# Substitutions in a minibinder against a bacterial Xre/MbcA/ParS-like antitoxin

Target, a bacterial antitoxin Xre/MbcA/ParS-like toxin-binding domain-containing protein (possibly one domain of it): MALDHAAFAAFQSWEKVRAWLSEPNSQLDGACPEDATRSPAEFTKVMSILMSMRSHASTDFMSEIEV

Starting minibinder, 94 residues: SNYPKKGSEKWIKELIKFLMELEEEKLKDPNADEEIELGYELFGIVISYFLKDIKDKKLKKLLREVKKLMKEAVKNPKKRKELRKKLEEILALN

A model of the two together, with the target as the first chain:
Amino acid sequence: MALDHAAFAAFQSWEKVRAWLSEPNSQLDGACPEDATRSPAEFTKVMSILMSMRSHASTDFMSEIEV
Amino acid sequence: SNYPKKGSEKWIKELIKFLMELEEEKLKDPNADEEIELGYELFGIVISYFLKDIKDKKLKKLLREVKKLMKEAVKNPKKRKELRKKLEEILALN
């Protein structure tokens, strides 16, 4: 699955890949990434989320934000 | 978890449109290089998966060239121009 390998390039951990693919994501309106790849438009949205997670200065932003 | 194997050309064209829009947005952002680099890496992986199922020889050749150019275009503006031209060639296919 192309998304699995793309996510691994971003996270460098298969455990994080599996967790991310199966967790509801607020940027996907509560859909899981693995379910949000049924159309080209959904796939590009998921890809853009991966890109922002790695390129942002706070790469652990989702897991380390304490407010 | 399953990509549609049929319609890979439609998926490729939508991904290419997204990449071209990303490049245009990031030309105005001095912090864009890192995001572009990651985008090229991730899309290169995705293209390799779609190449396995593509039968059209012309499209397959263009996608191989795009994959190569993506790797080179990160820090070479001349290669980014070549990349955009190849992406436009793919979008023009019927």

The site takes in the target's N-terminal residues, from Met1 to Ala10, a loop at Thr37 to Ser39, and a helix from Pro40 to Ser52, with Arg54 just beyond. All structures and effects on binding here are a model's predictions, presumably reasonable but never measured. Each variant is compared with the parent sequence, the best design up to that point. Initially this is the starting design, which the model cannot place reliably on the target.

Variant 1. Glu35Arg + Leu38Ile + Tyr49Lys is predicted to destabilize the complex. These substitutions put two positive charges on the binder's second helix and remove an aromatic ring. Neither sequence has a dependable binding mode, so contacts cannot explain the decline.

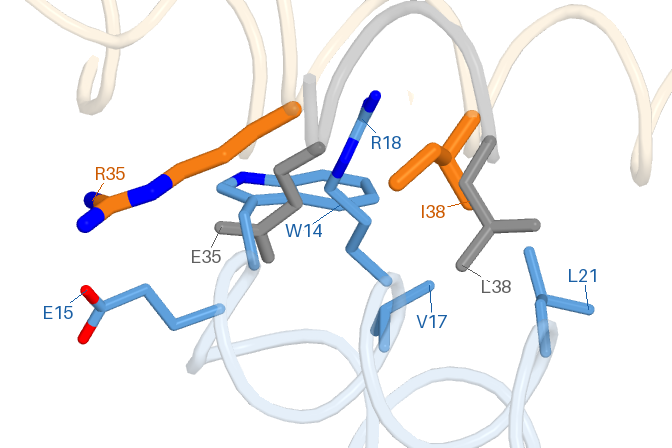
Leu38Ile and Glu35Arg overlaid near target Trp14, Glu15 and Arg18, with old side chains gray, new ones orange and target residues blue. Dashes in these pictures mark polar contacts in a single prediction; only those that persist from model to model count as bonds in the text.

Variant 2. With Leu15Asp + Phe43Val, computed binding goes down. The first helix trades a hydrophobic residue for a charge and the second loses a ring. Less nonpolar surface could hurt either folding or binding, but the binder's placement remains uncertain.

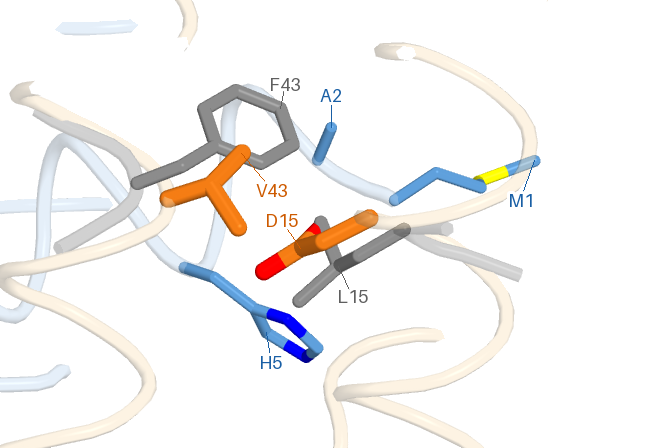
Leu15Asp and Phe43Val overlaid near target Met1, Ala2 and His5.

Variant 3. Glu14Phe + Leu42Phe gives a poorer predicted binder. Each of the first two helices gains an aromatic ring, yet no defined interface forms. Adding hydrophobic bulk at these two positions is apparently not enough.

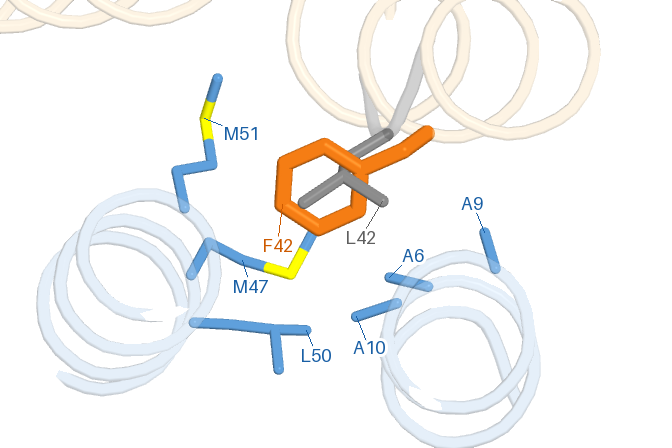
Leu42Phe with target Ala6, Ala9, Met47, Leu50 and Met51.

Variant 4. Tyr3Phe + Leu22Val + Glu35Ala leaves computed binding about level. The binder's N-terminal loop loses a hydroxyl, two helical side chains shrink, and docking stays unresolved. The parent sequence is kept.

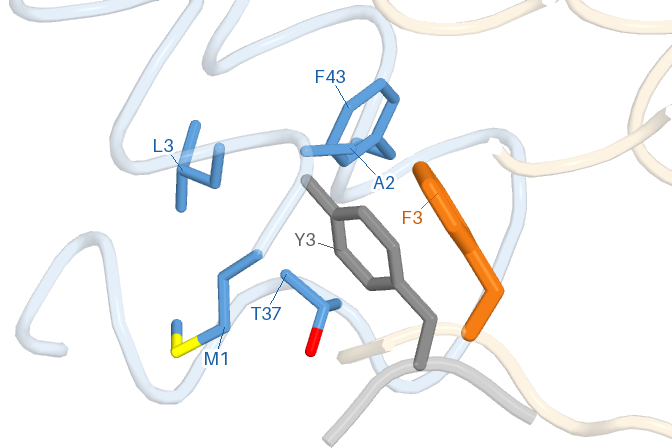
Tyr3Phe with target Met1, Ala2, Leu3, Thr37 and Phe43.

Variant 5. Phe43Ile + Ile45Val is expected to make little difference to affinity. Both second-helix positions stay hydrophobic while getting smaller. With no settled complex, this says little about what either position tolerates.

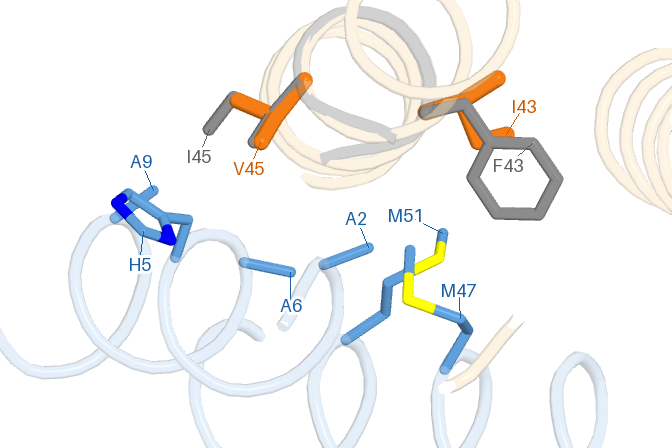
Ile45Val and Phe43Ile with target Ala2, His5, Ala6 and Met47.

Variant 6. Leu38Met + Glu41Gln + Tyr49Trp is expected to be a weaker binder. The second helix receives a flexible nonpolar chain, a neutral amide and a larger ring. There are still no trustworthy contacts to account for the loss.

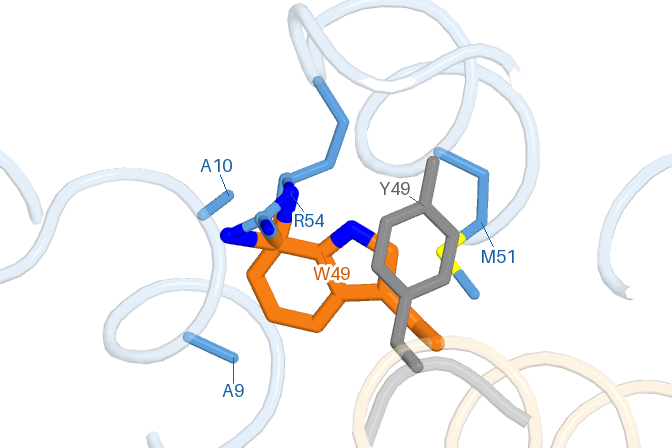
Tyr49Trp overlaid near target Ala9, Ala10, Met51 and Arg54.

Variant 7. Glu34Gln + Gly39Ala has no clear effect on the predicted stability of the complex. Alanine generally suits a helix better than glycine, but this and the removal of a charge leave the binder without a definite position. The starting design remains the parent sequence.

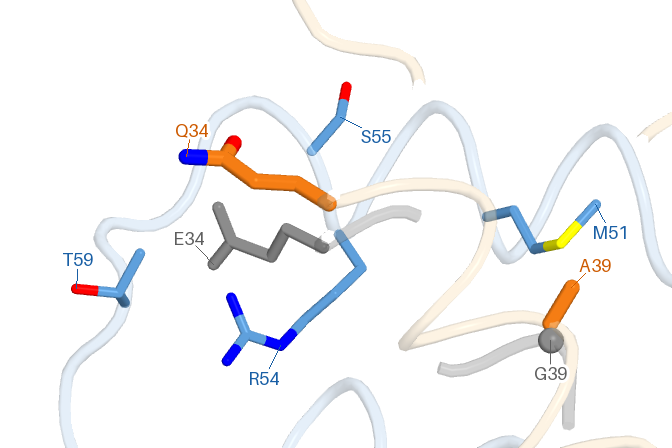
Glu34Gln and Gly39Ala with target Met51, Arg54, Ser55 and Thr59.

Variant 8. Phe18Asn + Glu35Gln + Leu38Phe is predicted to stabilize the complex greatly. A well-defined interface appears. Binder Phe38 lies against target Ala9, Ala10, Leu50, Met51 and Arg54, bridging two helices. Binder Gln35 rests on target Met51, Ser52 and Ser55, and Asn18, on the first helix, meets target Thr44.

A broad ring plausibly suits the patch of small alanines and longer nonpolar chains, while the amides suit its more polar borders. The three substitutions arrive together, so none can take sole credit. This variant becomes the parent sequence.

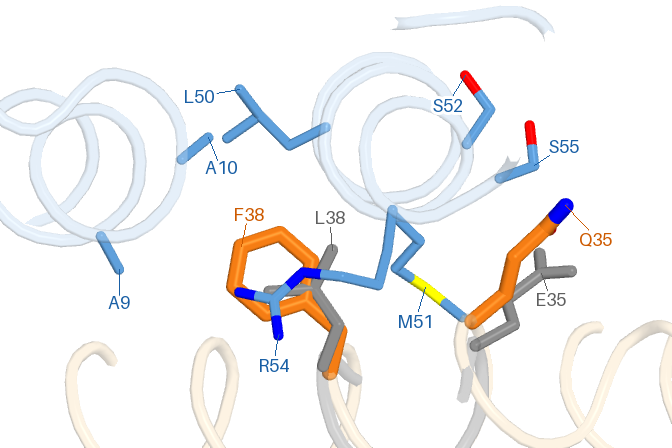
Leu38Phe and Glu35Gln with target Ala9, Ala10, Leu50, Met51, Ser52 and Arg54.

Variant 9. Lys6Pro + Tyr49Asp is expected to reduce affinity. In the binder's loop, Lys6 hydrogen-bonds to target Thr37 and lies against Thr37 and Phe43, whereas proline only grazes Thr37. Binder Tyr49 covers target Met1 and Ala2; aspartate keeps Ala2 and bonds to its backbone but gives up Met1. Binder Tyr3 also leaves target Arg38, while Val46 gains Ala2. The new contacts apparently fail to repay the losses.

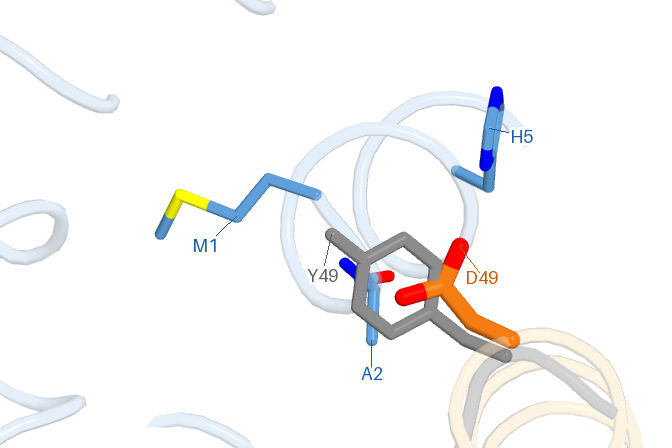
Tyr49Asp with target Met1, Ala2 and His5.

Variant 10. Computed binding holds roughly steady with Asn18Ser + Gln35Ala + Tyr49Phe. Binder Ser18 still reaches target Thr44, and Ala35 retains Met51 while losing the two serines. Phe49 contacts target Ala2 and His5 in place of Met1 and Ala2. The amides at 18 and 35 and the hydroxyl at 49 thus seem dispensable here, which points indirectly to Phe38 as an anchor, though offsetting effects are possible. The parent sequence stays.

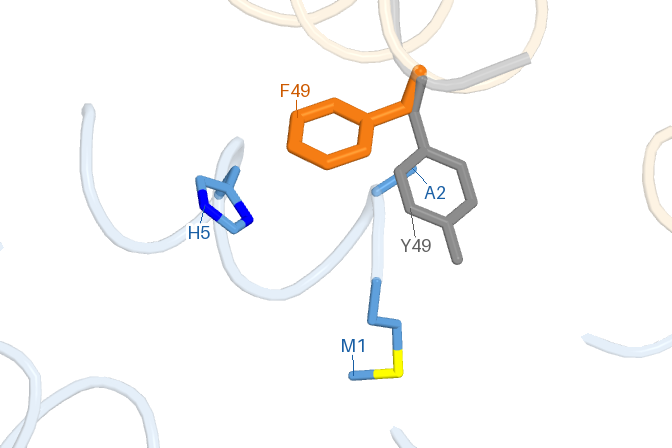
Tyr49Phe with target Met1, Ala2 and His5.

Variant 11. Met20Ile + Phe50Tyr is expected to enhance affinity. Binder position 20, on the first helix, makes no lasting target contact with either side chain, and position 50, on the second, meets target Ala2 with either ring. The differences lie elsewhere: binder Pro4 gains target Pro40, Asn18 bonds to the Pro40 backbone, and Val46 reaches Ala2. Meanwhile binder Lys6 leaves target Phe43, and Trp11 loses Ser39 and a bond to the Arg38 backbone.

A small reseating of the binder may be responsible, but the contacts do not show which substitution helps. Both are carried into the new parent sequence.

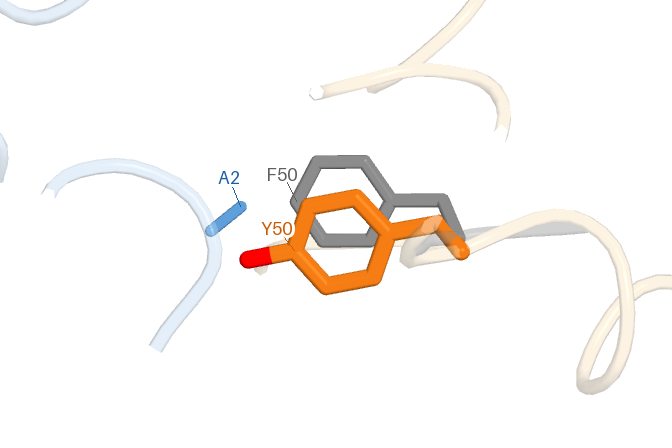
Phe50Tyr overlaid beside target Ala2.

Variant 12. Trp11Lys + Glu41Gln + Phe43Met is a far poorer predicted binder. The model can no longer place it reliably. In the parent sequence, binder Trp11 covers target Pro40 and Phe43, binder Phe43 contacts target Met47, and Glu41 only brushes Ala9. Swapping two rings for flexible chains, one of them charged, likely undermines the nonpolar interface.

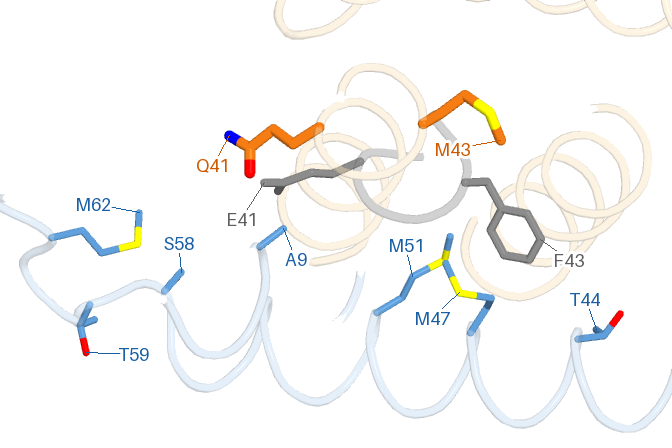
Glu41Gln and Phe43Met with target Ala9, Thr44, Met47 and Met51.

Variant 13. Computed binding falls with Tyr3Arg + Gln35Glu + Glu41Gln. Binder Tyr3 lies along target Arg38 and Ser39; arginine loses Ser39 and brings a positive charge close to Arg38, a plausible source of repulsion. Glu35 keeps target Met51 and Ser52, and position 41 stays marginal. Binder Trp11 recovers its earlier contacts, but Pro4 leaves target Pro40, and the bonds from Lys6 and Asn18 to the target backbone disappear.

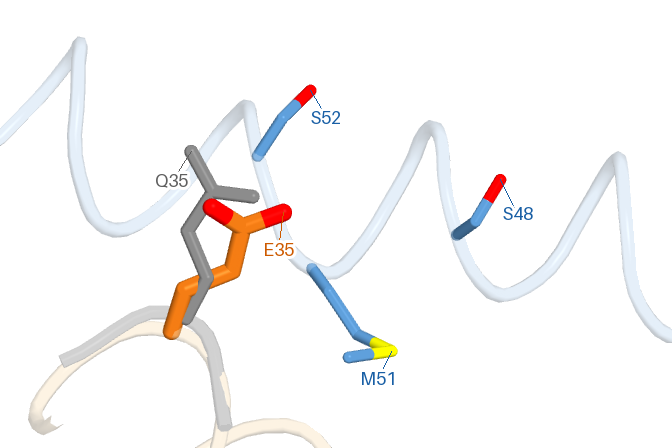
Gln35Glu with target Ser48, Met51 and Ser52.

Variant 14. Lys6Arg + Glu41Asp + Tyr49His is predicted to destabilize the complex. Binder Arg6 preserves both hydrogen bonds to target Thr37 but not the close packing, and Asp41 loses the faint contact with Ala9. In this parent sequence Tyr49 covers target Met1, Ala2 and His5 and bonds to the Met1 backbone. The smaller histidine loses His5 and that bond. Several modest losses may add up.

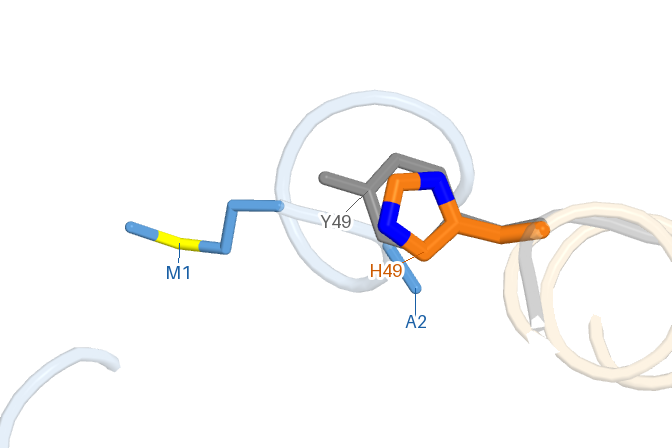
Tyr49His overlaid near target Met1 and Ala2.

Variant 15. Glu41Ala + Tyr49Leu is expected to be a weaker binder. Binder Leu49 retains target Ala2 and His5 but loses Met1 entirely. Ala41 picks up target Phe61, and binder Phe38 gains Ala57 and Phe61 while leaving Ala9. Binder Pro4 and the Asn18 hydrogen bond both lose target Pro40. Contacts with the target's C-terminal stretch apparently do not compensate for those lost at the main site.

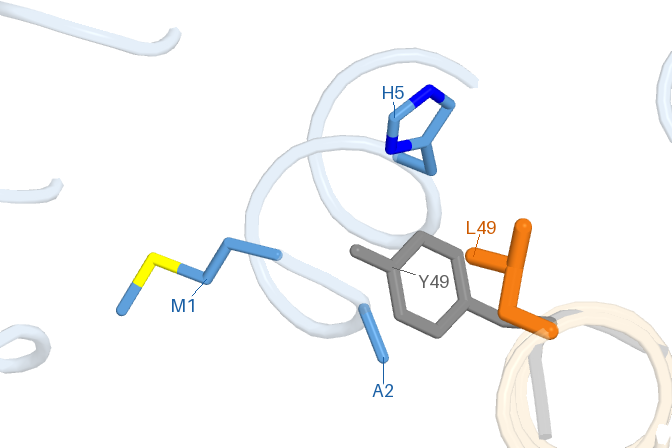
Tyr49Leu with target Met1, Ala2 and His5.

Variant 16. Glu41Arg + Gly44Val is expected to reduce affinity sharply. Binder Arg41 just reaches target Ile65 instead of Ala9, and position 44 has no persistent target contact before or after. Elsewhere, binder Pro4 and the Asn18 bond lose target Pro40 and Tyr49 loses His5, while Leu42 gains Met47. These changes hardly explain so large a drop; the charge reversal, or a branched side chain crowding the binder's own fold, might contribute.

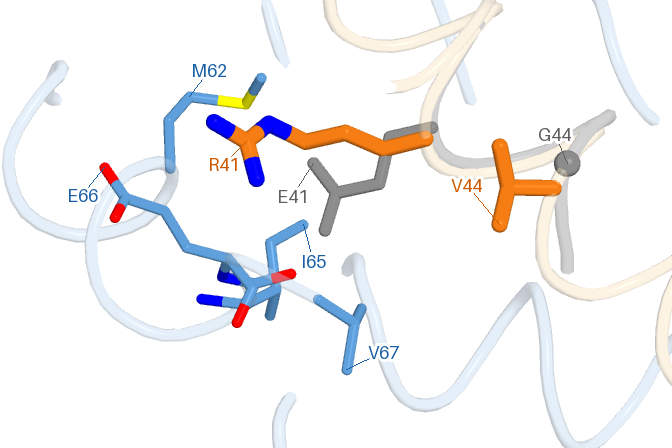
Glu41Arg and Gly44Val overlaid near target Met62, Ile65, Glu66 and Val67.

Variant 17. Glu14Ser + Ile36Leu + Glu41Thr makes a much poorer predicted binder. Local changes are small: binder position 14 still meets target Pro40, position 36 still skims Met51, and Thr41 loses the slight touch on Ala9. The binder's loop, however, pulls back, with Tyr3 leaving target Arg38 and Ser39 and Pro4 leaving Pro40, while Trp11 takes up Arg38 and Ser39. Serine and threonine favor helices less than glutamate does, which may disturb the framework holding that loop.

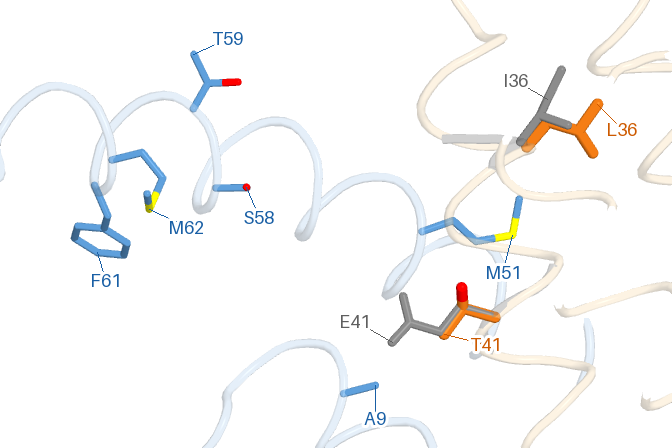
Glu41Thr and Ile36Leu with target Ala9, Met51, Phe61 and Met62.

Variant 18. With Gly39Leu + Val46Phe, computed binding goes down steeply. Both larger residues add contact: binder Leu39 presses on target Met51, which glycine only grazes, and Phe46 adds Ala6 to the Ala2, Phe43 and Met47 that valine already reaches. Yet binder Pro4 loses target Pro40, Leu22 loses Ser48, and Lys6 loses its bond to the Thr37 backbone. The added bulk may wedge the partners apart.

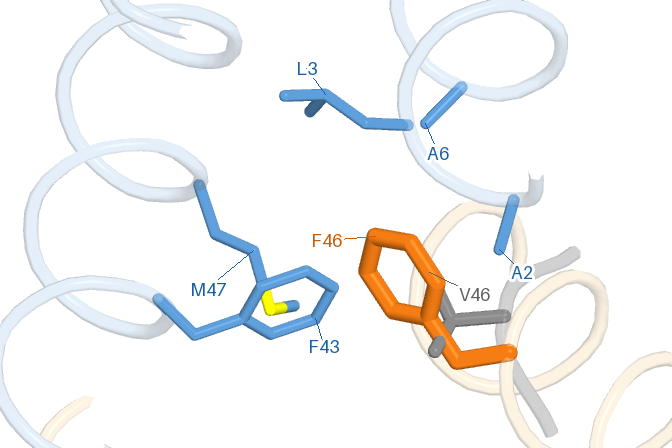
Val46Phe with target Ala2, Ala6, Phe43 and Met47.

Variant 19. Val46Arg + Tyr49Asn is predicted to destabilize the complex severely. No dependable binding mode survives. A long, charged side chain replaces binder Val46 among target Ala2, Phe43 and Met47, and a small amide replaces the ring covering Met1, Ala2 and His5. Both seem ill suited to this mostly nonpolar surface.

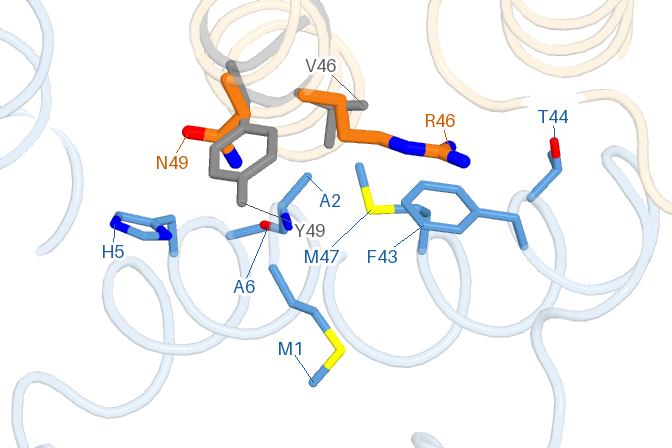
Val46Arg and Tyr49Asn laid onto the parent sequence's complex, with target Met1, Ala2, His5, Phe43 and Met47.

The best design is variant 11, carrying Phe18Asn + Met20Ile + Glu35Gln + Leu38Phe + Phe50Tyr. It is expected to be a far stronger binder than the starting design, and its interface is modelled with confidence.

Final sequence: SNYPKKGSEKWIKELIKNLIELEEEKLKDPNADEQIEFGYELFGIVISYYLKDIKDKKLKKLLREVKKLMKEAVKNPKKRKELRKKLEEILALN

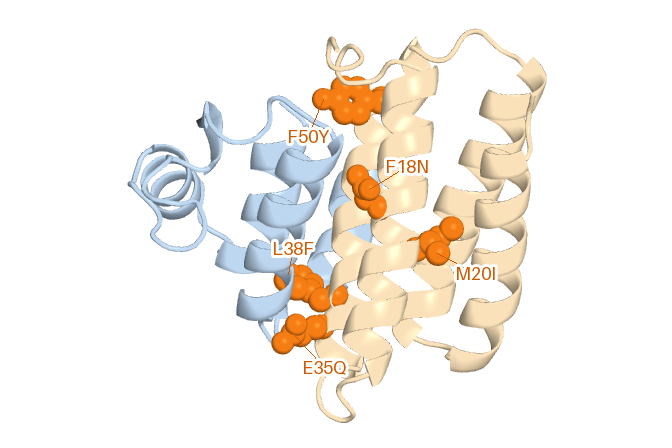
The final complex, with the target pale blue, the binder pale orange and side chains that differ from the start as orange spheres.

The predictions favor a binder that lays a mostly nonpolar helix face across the target's two helical segments. Phenylalanine at binder position 38 covers target Ala9, Ala10, Leu50 and Met51, followed by aliphatic Leu42, Ile45 and a compact Val46, with binder Phe43 against target Met47. At 49, tyrosine, or apparently phenylalanine, suits the target's N-terminus, and Tyr50 adjoins it on Ala2.

On the binder's first helix, Trp11 and Leu15 provide hydrophobic cover for target Phe43, and Leu22 meets Thr44, Ser48 and Met51. Modest, uncharged side chains suit binder positions 18 and 35. In the binder's loop, Tyr3 and Pro4 pack along target Arg38 to Pro40, and Lys6 donates hydrogen bonds to Thr37.

The predictions disfavor extra bulk at binder positions 39 and 46, charge in place of Trp11 or Val46, a positive residue facing target Arg38, and smaller or nonaromatic replacements at 49. Every variant that replaces binder Glu41 also fares worse, although that residue scarcely contacts the target. Since all substitutions come in groups, these preferences for individual positions remain inferences.